How does a small protein grip a surface where greasy side chains, charged groups and exposed backbone lie side by side? Each calls for a different partner, and every polar group that gets covered needs something to replace its water. That is the problem posed by this site on a His/Gly/Thr/Pro-type tRNA ligase C-terminal domain-containing protein from Helicobacter.

The target sequence: NMNIFEVVIIISNIKDSAQSEYARQIYEKLKQEGIDVLLDERDERFGAKMKDFELLGFNHALIVGKGLNEGKIEFIKREGLERQEMPSADKDVLVAQILESIK

The starting design, a 93-residue minibinder: MKTIPELVIELLENMHKMSEEEIIKKTQEVLLEIKQMAKKLSLEEKQKIKKELEPIIEKYIKKYPKLKDHKSALQMLLQVLKSPDGNTPHPDQ

Modelled complex:
């Protein structure tokens, strides 16, 4: 049950339309690839969303935040505490990187 | 067979008697069940259930102060109902 969703997409600031729209687009693309993905669009502090990610035992997070302005998205593997930045400009390239990383 | 509101209410009624580890585990189980049941629900049905449960969750948090520490995780259950499910076409035709 620790893999209820394969990827949780966390929007750092849901009131930032660029972050929200980008996150929804990646959500739809991952869904099209058959990935169990959850879009966490709650109006909650980023830290609270991260705490829930950890406590509920989800394995992978995609963080859509201020780094989007610099063409960057953060990917986290909870197992091994791995964090990496992924380029955001080409959504198909990003999705391919995510799919490779969750293997 | 339990409905989604019945599953959530059962969790809320029993959480004050549980250890923190039991609460986390049971919440994960309920989340999985909601995810699977929601696949068969329309957007309208999911929204109705969410609107029903929001005040109920707040009521239980007031009744059992221990549940306040889990409010965020309980709201995650409702997020599954709000999030788009797989294979549901947009009704805009």
């Amino acid at each position: 049950n620790m893999n209820i969703f394969e990827v949780v997409i966390i929007i750092s600031n849901i009131k930032d339309s660029a972050q929200s729209e980008y996150a929804r687009q990646i959500y739809e693309k991952l869904k099209q690839e058959g990935i169990d993905v959850l879009l966490d669009e709650r109006d909650e502090r980023f830290g609270a969303k991260m705490k829930d990610f950890e406590l509920l035992g989800f394995n992978h997070a995609l963080i859509v935040g201020k780094g989007l302005n610099e063409g960057k998205i953060e990917f986290i593997k909870r197992e091994g505490l791995e964090r990496q930045e992924m380029p955001s400009a080409d959504k198909d390239v990003l999705v391919a990187q995510i799919l490779e990383s969750i293997k | 067979m339990k409905t989604i509101p019945e599953l959530v209410i059962e969790l809320l009624e029993n959480m004050h008697k549980m250890s923190e580890e039991e609460i986390i585990k049971k919440t994960q189980e309920v989340l999985l069940e909601i995810k699977q049941m929601a696949k068969k629900l329309s957007l309208e049905e999911k929204q109705k259930i969410k609107k029903e449960l929001e005040p109920i969750i707040e009521k239980y948090i007031k009744k059992y102060p221990k549940l306040k520490d889990h409010k965020s995780a309980l709201q995650m259950l409702l997020q599954v109902l709000k999030s788009p499910d797989g294979n549901t076409p947009h009704p805009d035709q």

Every structure here is predicted, and every binding outcome is inferred from those structures rather than measured. Each mutant makes one replacement in the working design, the best binder so far, and is compared with it.

## M76H

The binder's M76, on helix 4, rests against target residues L38, R42 and L56. With histidine there, predicted binding is reduced. No reliable bound arrangement emerges, but a polar ring is plausibly a poor partner for the leucines.

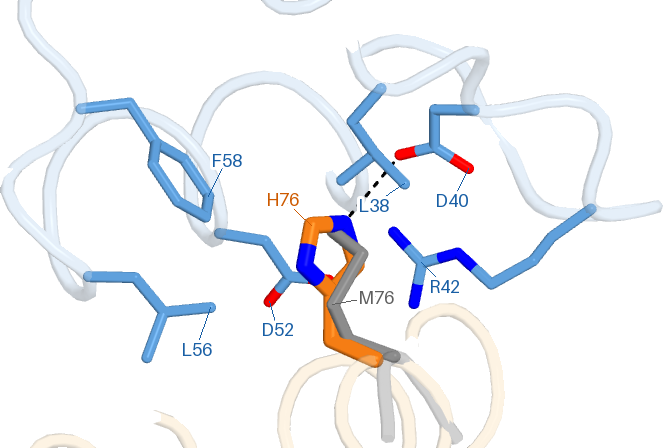
M76H with target L38, D40, R42, D52, L56 and F58, showing the old side chain in gray, the new in orange and the target's residues in blue. These views use one predicted model apiece and draw its polar contacts as dashes; the discussion ignores those that don't recur across predictions.

## S72K

Also on helix 4, S72 hydrogen bonds to the target's D52 and, through its backbone, to R42. The lysine mutant ranks lower and cannot be placed with confidence. Lysine might seem a natural partner for aspartate, but it may be too long for a spot that serine already spans.

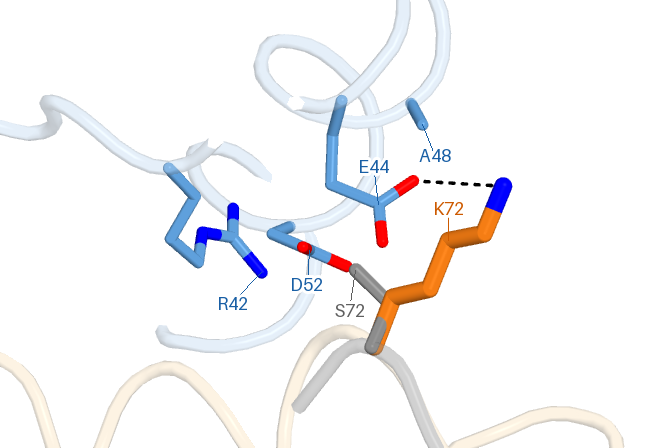
S72K beside target R42, E44, A48 and D52.

## S83V

S83, in the binder loop after helix 4, grazes target Y27. Valine leaves predicted binding unchanged. It finds no lasting partner, so its hydrophobic surface apparently goes unused. Elsewhere, the binder's I24 loses contact with target L55.

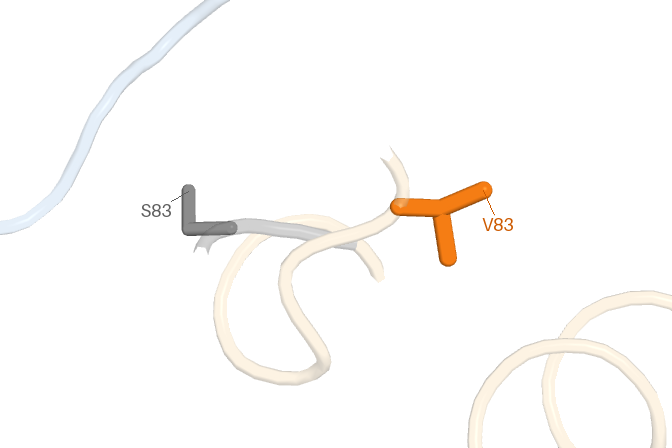
S83V, with the old binder laid onto the new pose and no target residue close enough to draw.

## D85E

In the same loop, D85 just reaches the target's K31. Lengthening it to glutamate gives about the same ranking. The contact stays marginal, suggesting that extra reach alone does not secure a salt bridge.

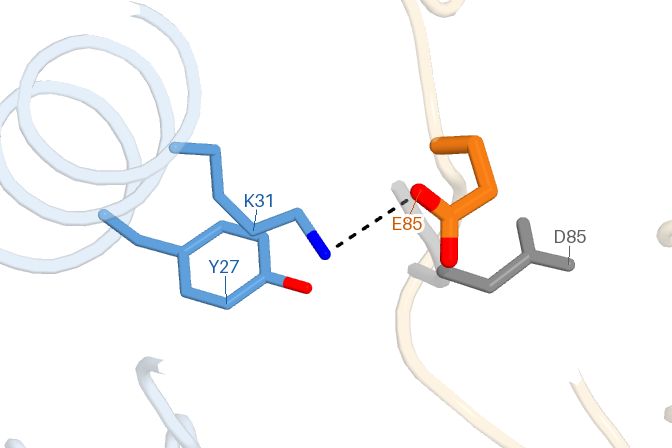
D85E near target Y27 and K31.

## L31I

On binder helix 2, L31 leans on target I4. Isoleucine brings neither a predicted gain nor a loss. It touches both I4 and L56, while the binder's K35 stops packing against target D36. Either hydrophobic shape seems acceptable.

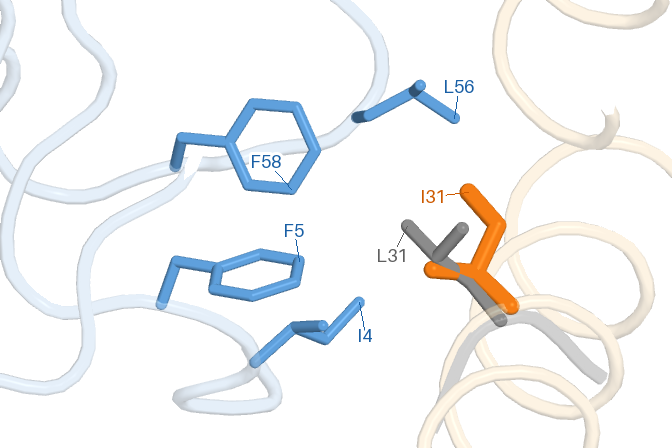
L31I among target I4, F5, L56 and F58.

## M76Y

Tyrosine now replaces the methionine lying against target L38, R42 and L56. Predicted binding holds steady. The ring keeps those partners and adds D40 and F58, so a wider footprint is not automatically better. Its larger nonpolar face may explain why it is tolerated where histidine is not.

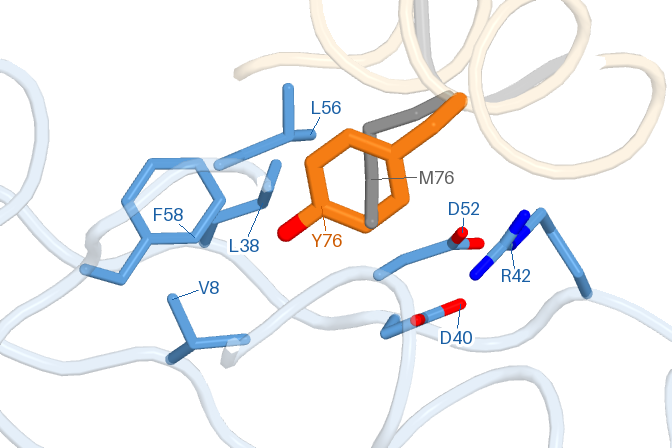
M76Y with target V8, L38, D40, R42, D52, L56 and F58.

## E44K

The binder's E44, on helix 3, has no stable contact with the target. Reversing its charge leaves the ranking essentially unmoved. Lysine also finds no partner, probably because the position lies outside the interface.

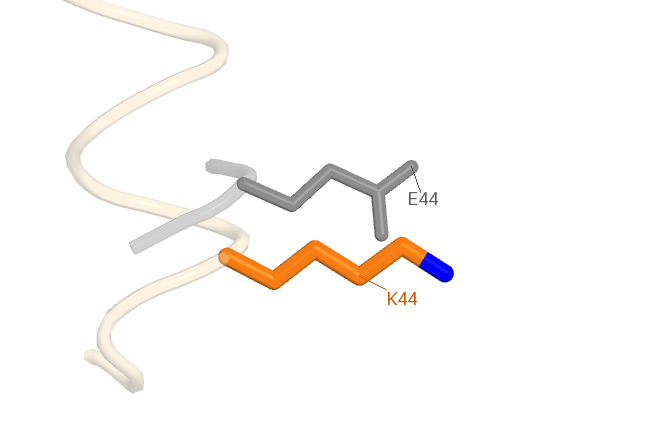
E44K, with no target residue near enough to show.

## Q79Y

The working design is still the starting sequence, in which Q79 on helix 4 hydrogen bonds to the backbone of target L39 and lies against R42. With tyrosine, the modelled interface improves greatly, and Q79Y is carried forward.

Y79 packs along target L38, L39, D40 and R42 and hydrogen bonds to the backbone of both L39 and E41. The likely advantage is a broad, rigid ring that covers this stretch while presenting a hydroxyl to its main chain. On helix 2, Q28 moves its hydrogen bond from the backbone of target L56 to that of L55, E29 meets target M2, and K35 gives up its packing against target D36.

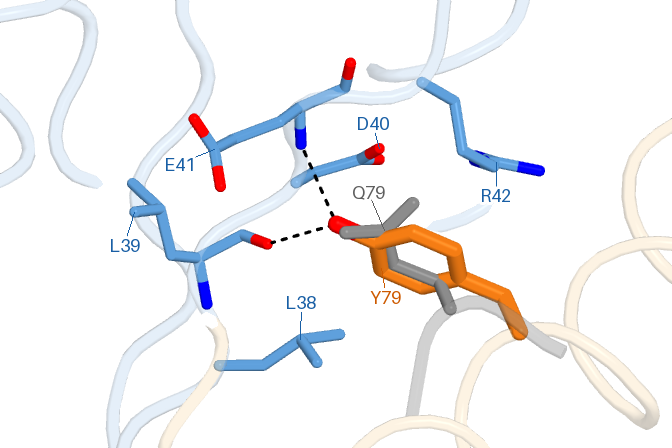
Q79Y alongside target L38, L39, D40, E41 and R42.

## M76I

In the new working design, M76 contacts target L38 and L56. Isoleucine causes a large predicted loss. It touches R42, D52 and L56 but misses L38, suggesting that a shorter, branched side chain lacks the necessary reach. Helix 2 contacts also rearrange, including loss of the hydrogen bond from K35 to the target's I4 backbone.

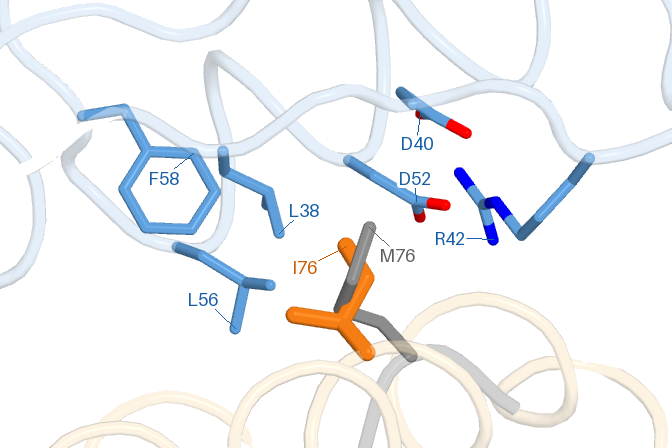
M76I among target L38, D40, R42, D52, L56 and F58.

## S72K with Y79 present

S72 now hydrogen bonds to target R42 and D52, in addition to its backbone bond to R42. Lysine is expected to reduce affinity sharply. Again there is no dependable model of the complex; crowding, or repulsion from the positive R42, could be responsible.

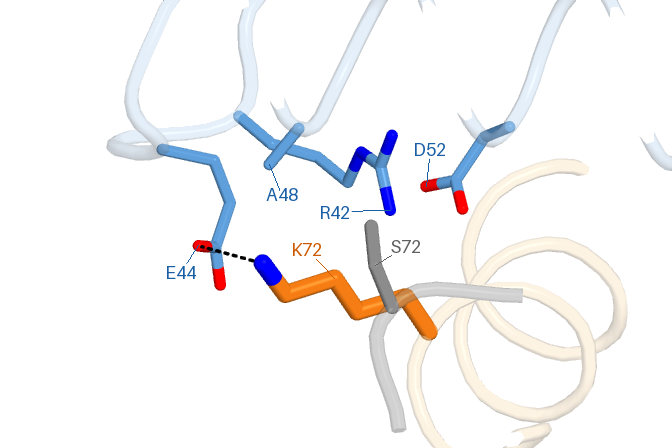
S72K with target R42, E44, A48 and D52.

## K35W

The binder's K35 forms a salt bridge with target D36, hydrogen bonds to the I4 backbone and lies against I4 and F5. The tryptophan mutant ranks far lower, and its placement is uncertain. A bulky, neutral ring cannot keep the salt bridge and probably disrupts the backbone bond too.

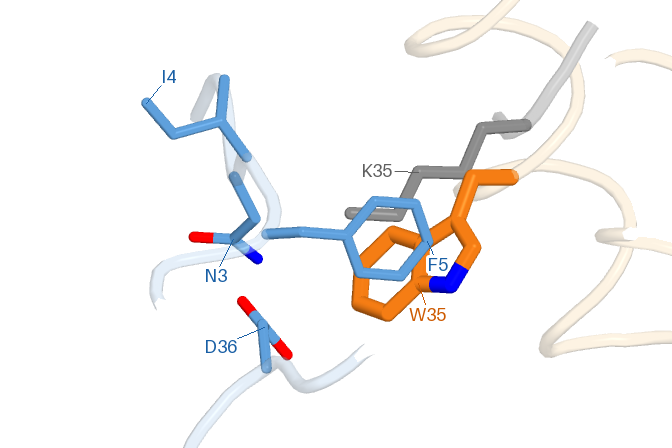
K35W beside target N3, I4, F5 and D36.

## S83N

At this stage, the binder's S83 has no persistent target partner. Asparagine improves predicted binding, and S83N joins the working design.

N83 only brushes target F5 and L38. However, binder G86 gains a backbone-to-backbone hydrogen bond with target L39, and M76 regains contact with target R42. Asparagine may favor a loop shape that brings the main chains together. Valine gives no such gain, although that comparison comes before Q79Y.

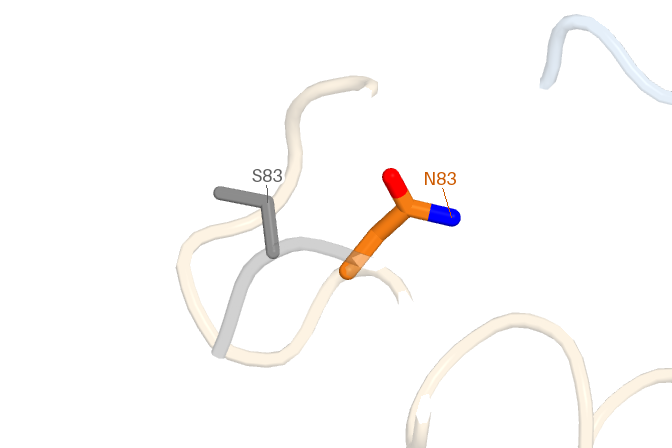
S83N, with no target residue within drawing range.

## Q75G

Q75, on binder helix 4, makes only glancing contact with the target's R42 and E44. Cutting it back to glycine yields a predicted gain, and the replacement is kept. G75 merely skims R42, so the contacts do not explain the result. Removing the side chain might relieve crowding, despite glycine's usual cost to a helix.

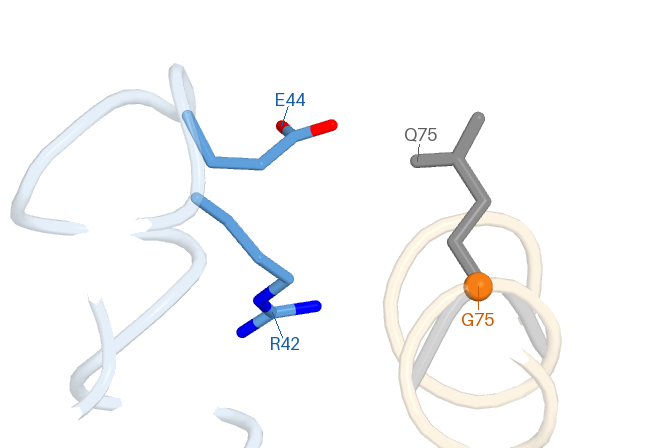
Q75G near target R42 and E44.

## Y79T

Y79 covers target L38, D40 and R42 and bonds to the L39 and E41 backbone. With threonine, the modelled interface deteriorates badly. Only a faint contact with R42 remains, while binder A73 loses target L56 and M76 loses target R42 and F58. Threonine has a hydroxyl, but is presumably too short to reach the backbone as glutamine and tyrosine do.

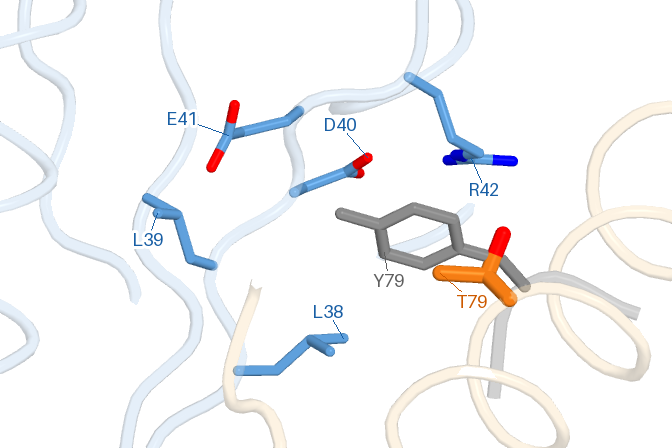
Y79T alongside target L38, L39, D40, E41 and R42.

## M76I with G75 and N83 present

M76 now nestles among target L38, R42, L56 and F58. Predicted binding is greatly reduced by isoleucine. It keeps all of these partners except L38, strengthening the inference that reaching this leucine matters: methionine and tyrosine both manage it. Binder N87 also loses its backbone hydrogen bond to target Y27.

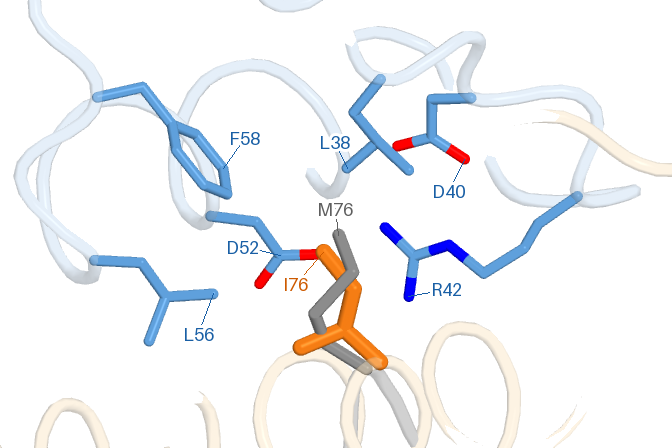
M76I with target L38, D40, R42, D52, L56 and F58.

## K82M

K82, on binder helix 4, makes no sustained contact with the target. The methionine mutant ranks about level with the working design. It too stays unengaged, so the added hydrophobicity seems to have nothing to act on.

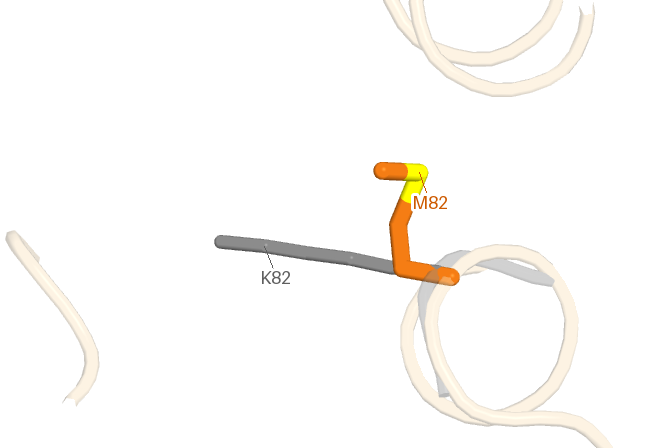
K82M, with no target residue close enough to appear.

## P89N

The binder's loop residue P89 lacks a regular target partner. With asparagine, predicted binding is unchanged, so proline stays. N89 does hydrogen bond to target E28, and binder Q28 takes over from E29 against target M2. The new bond may only repay the cost of displacing water or loosening the loop.

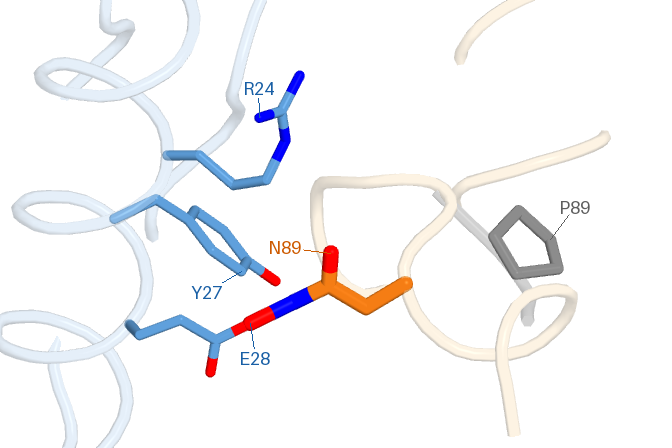
P89N near target R24, Y27 and E28, with the old binder laid onto the new pose.

## L81V

L81 sits on binder helix 4 without consistently touching the target. Valine produces a predicted loss. It makes no steady contact either, and the gains elsewhere, binder L32 against target I4 and binder H90 bonding to target R24, do not account for the drop. A smaller, branched residue may weaken the helix or the binder's own packing.

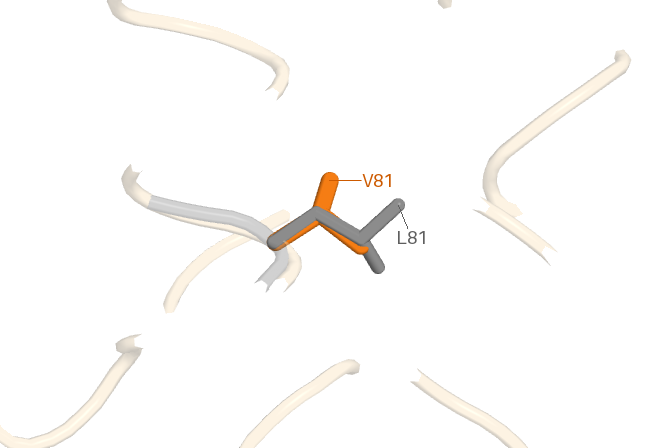
L81V, with no target residue near enough to draw.

## What this target wants

The best design carries Q75G/Q79Y/S83N. It ranks far above the start, and its interface is predicted with confidence.

Its sequence: MKTIPELVIELLENMHKMSEEEIIKKTQEVLLEIKQMAKKLSLEEKQKIKKELEPIIEKYIKKYPKLKDHKSALGMLLYVLKNPDGNTPHPDQ

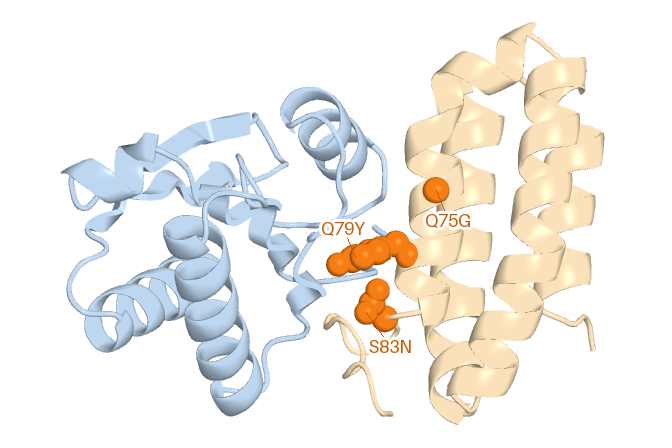
The final complex, with the target pale blue, the binder pale orange and the side chains that differ from the start as orange spheres.

The predictions favor an interface centered on binder helix 4. Position 79 does best with tyrosine, which combines broad packing with hydrogen bonds to the target's L39 and E41 backbone. Position 76 suits a long, largely nonpolar side chain, methionine or tyrosine, that spans target L38 and L56. Position 72 favors small, polar serine between target R42 and D52, and position 75 does better with glycine than glutamine, for unclear reasons.

On helix 2, the models support leucine or isoleucine at 31 against target I4 and L56, and lysine at 35 to pair with target D36. In the loop, they favor asparagine at 83, possibly because it helps the binder's backbone meet target L39.

The choices predicted to hurt are histidine or isoleucine at 76, threonine at 79, lysine at 72, tryptophan at 35 and, even without a steady target contact, valine at 81.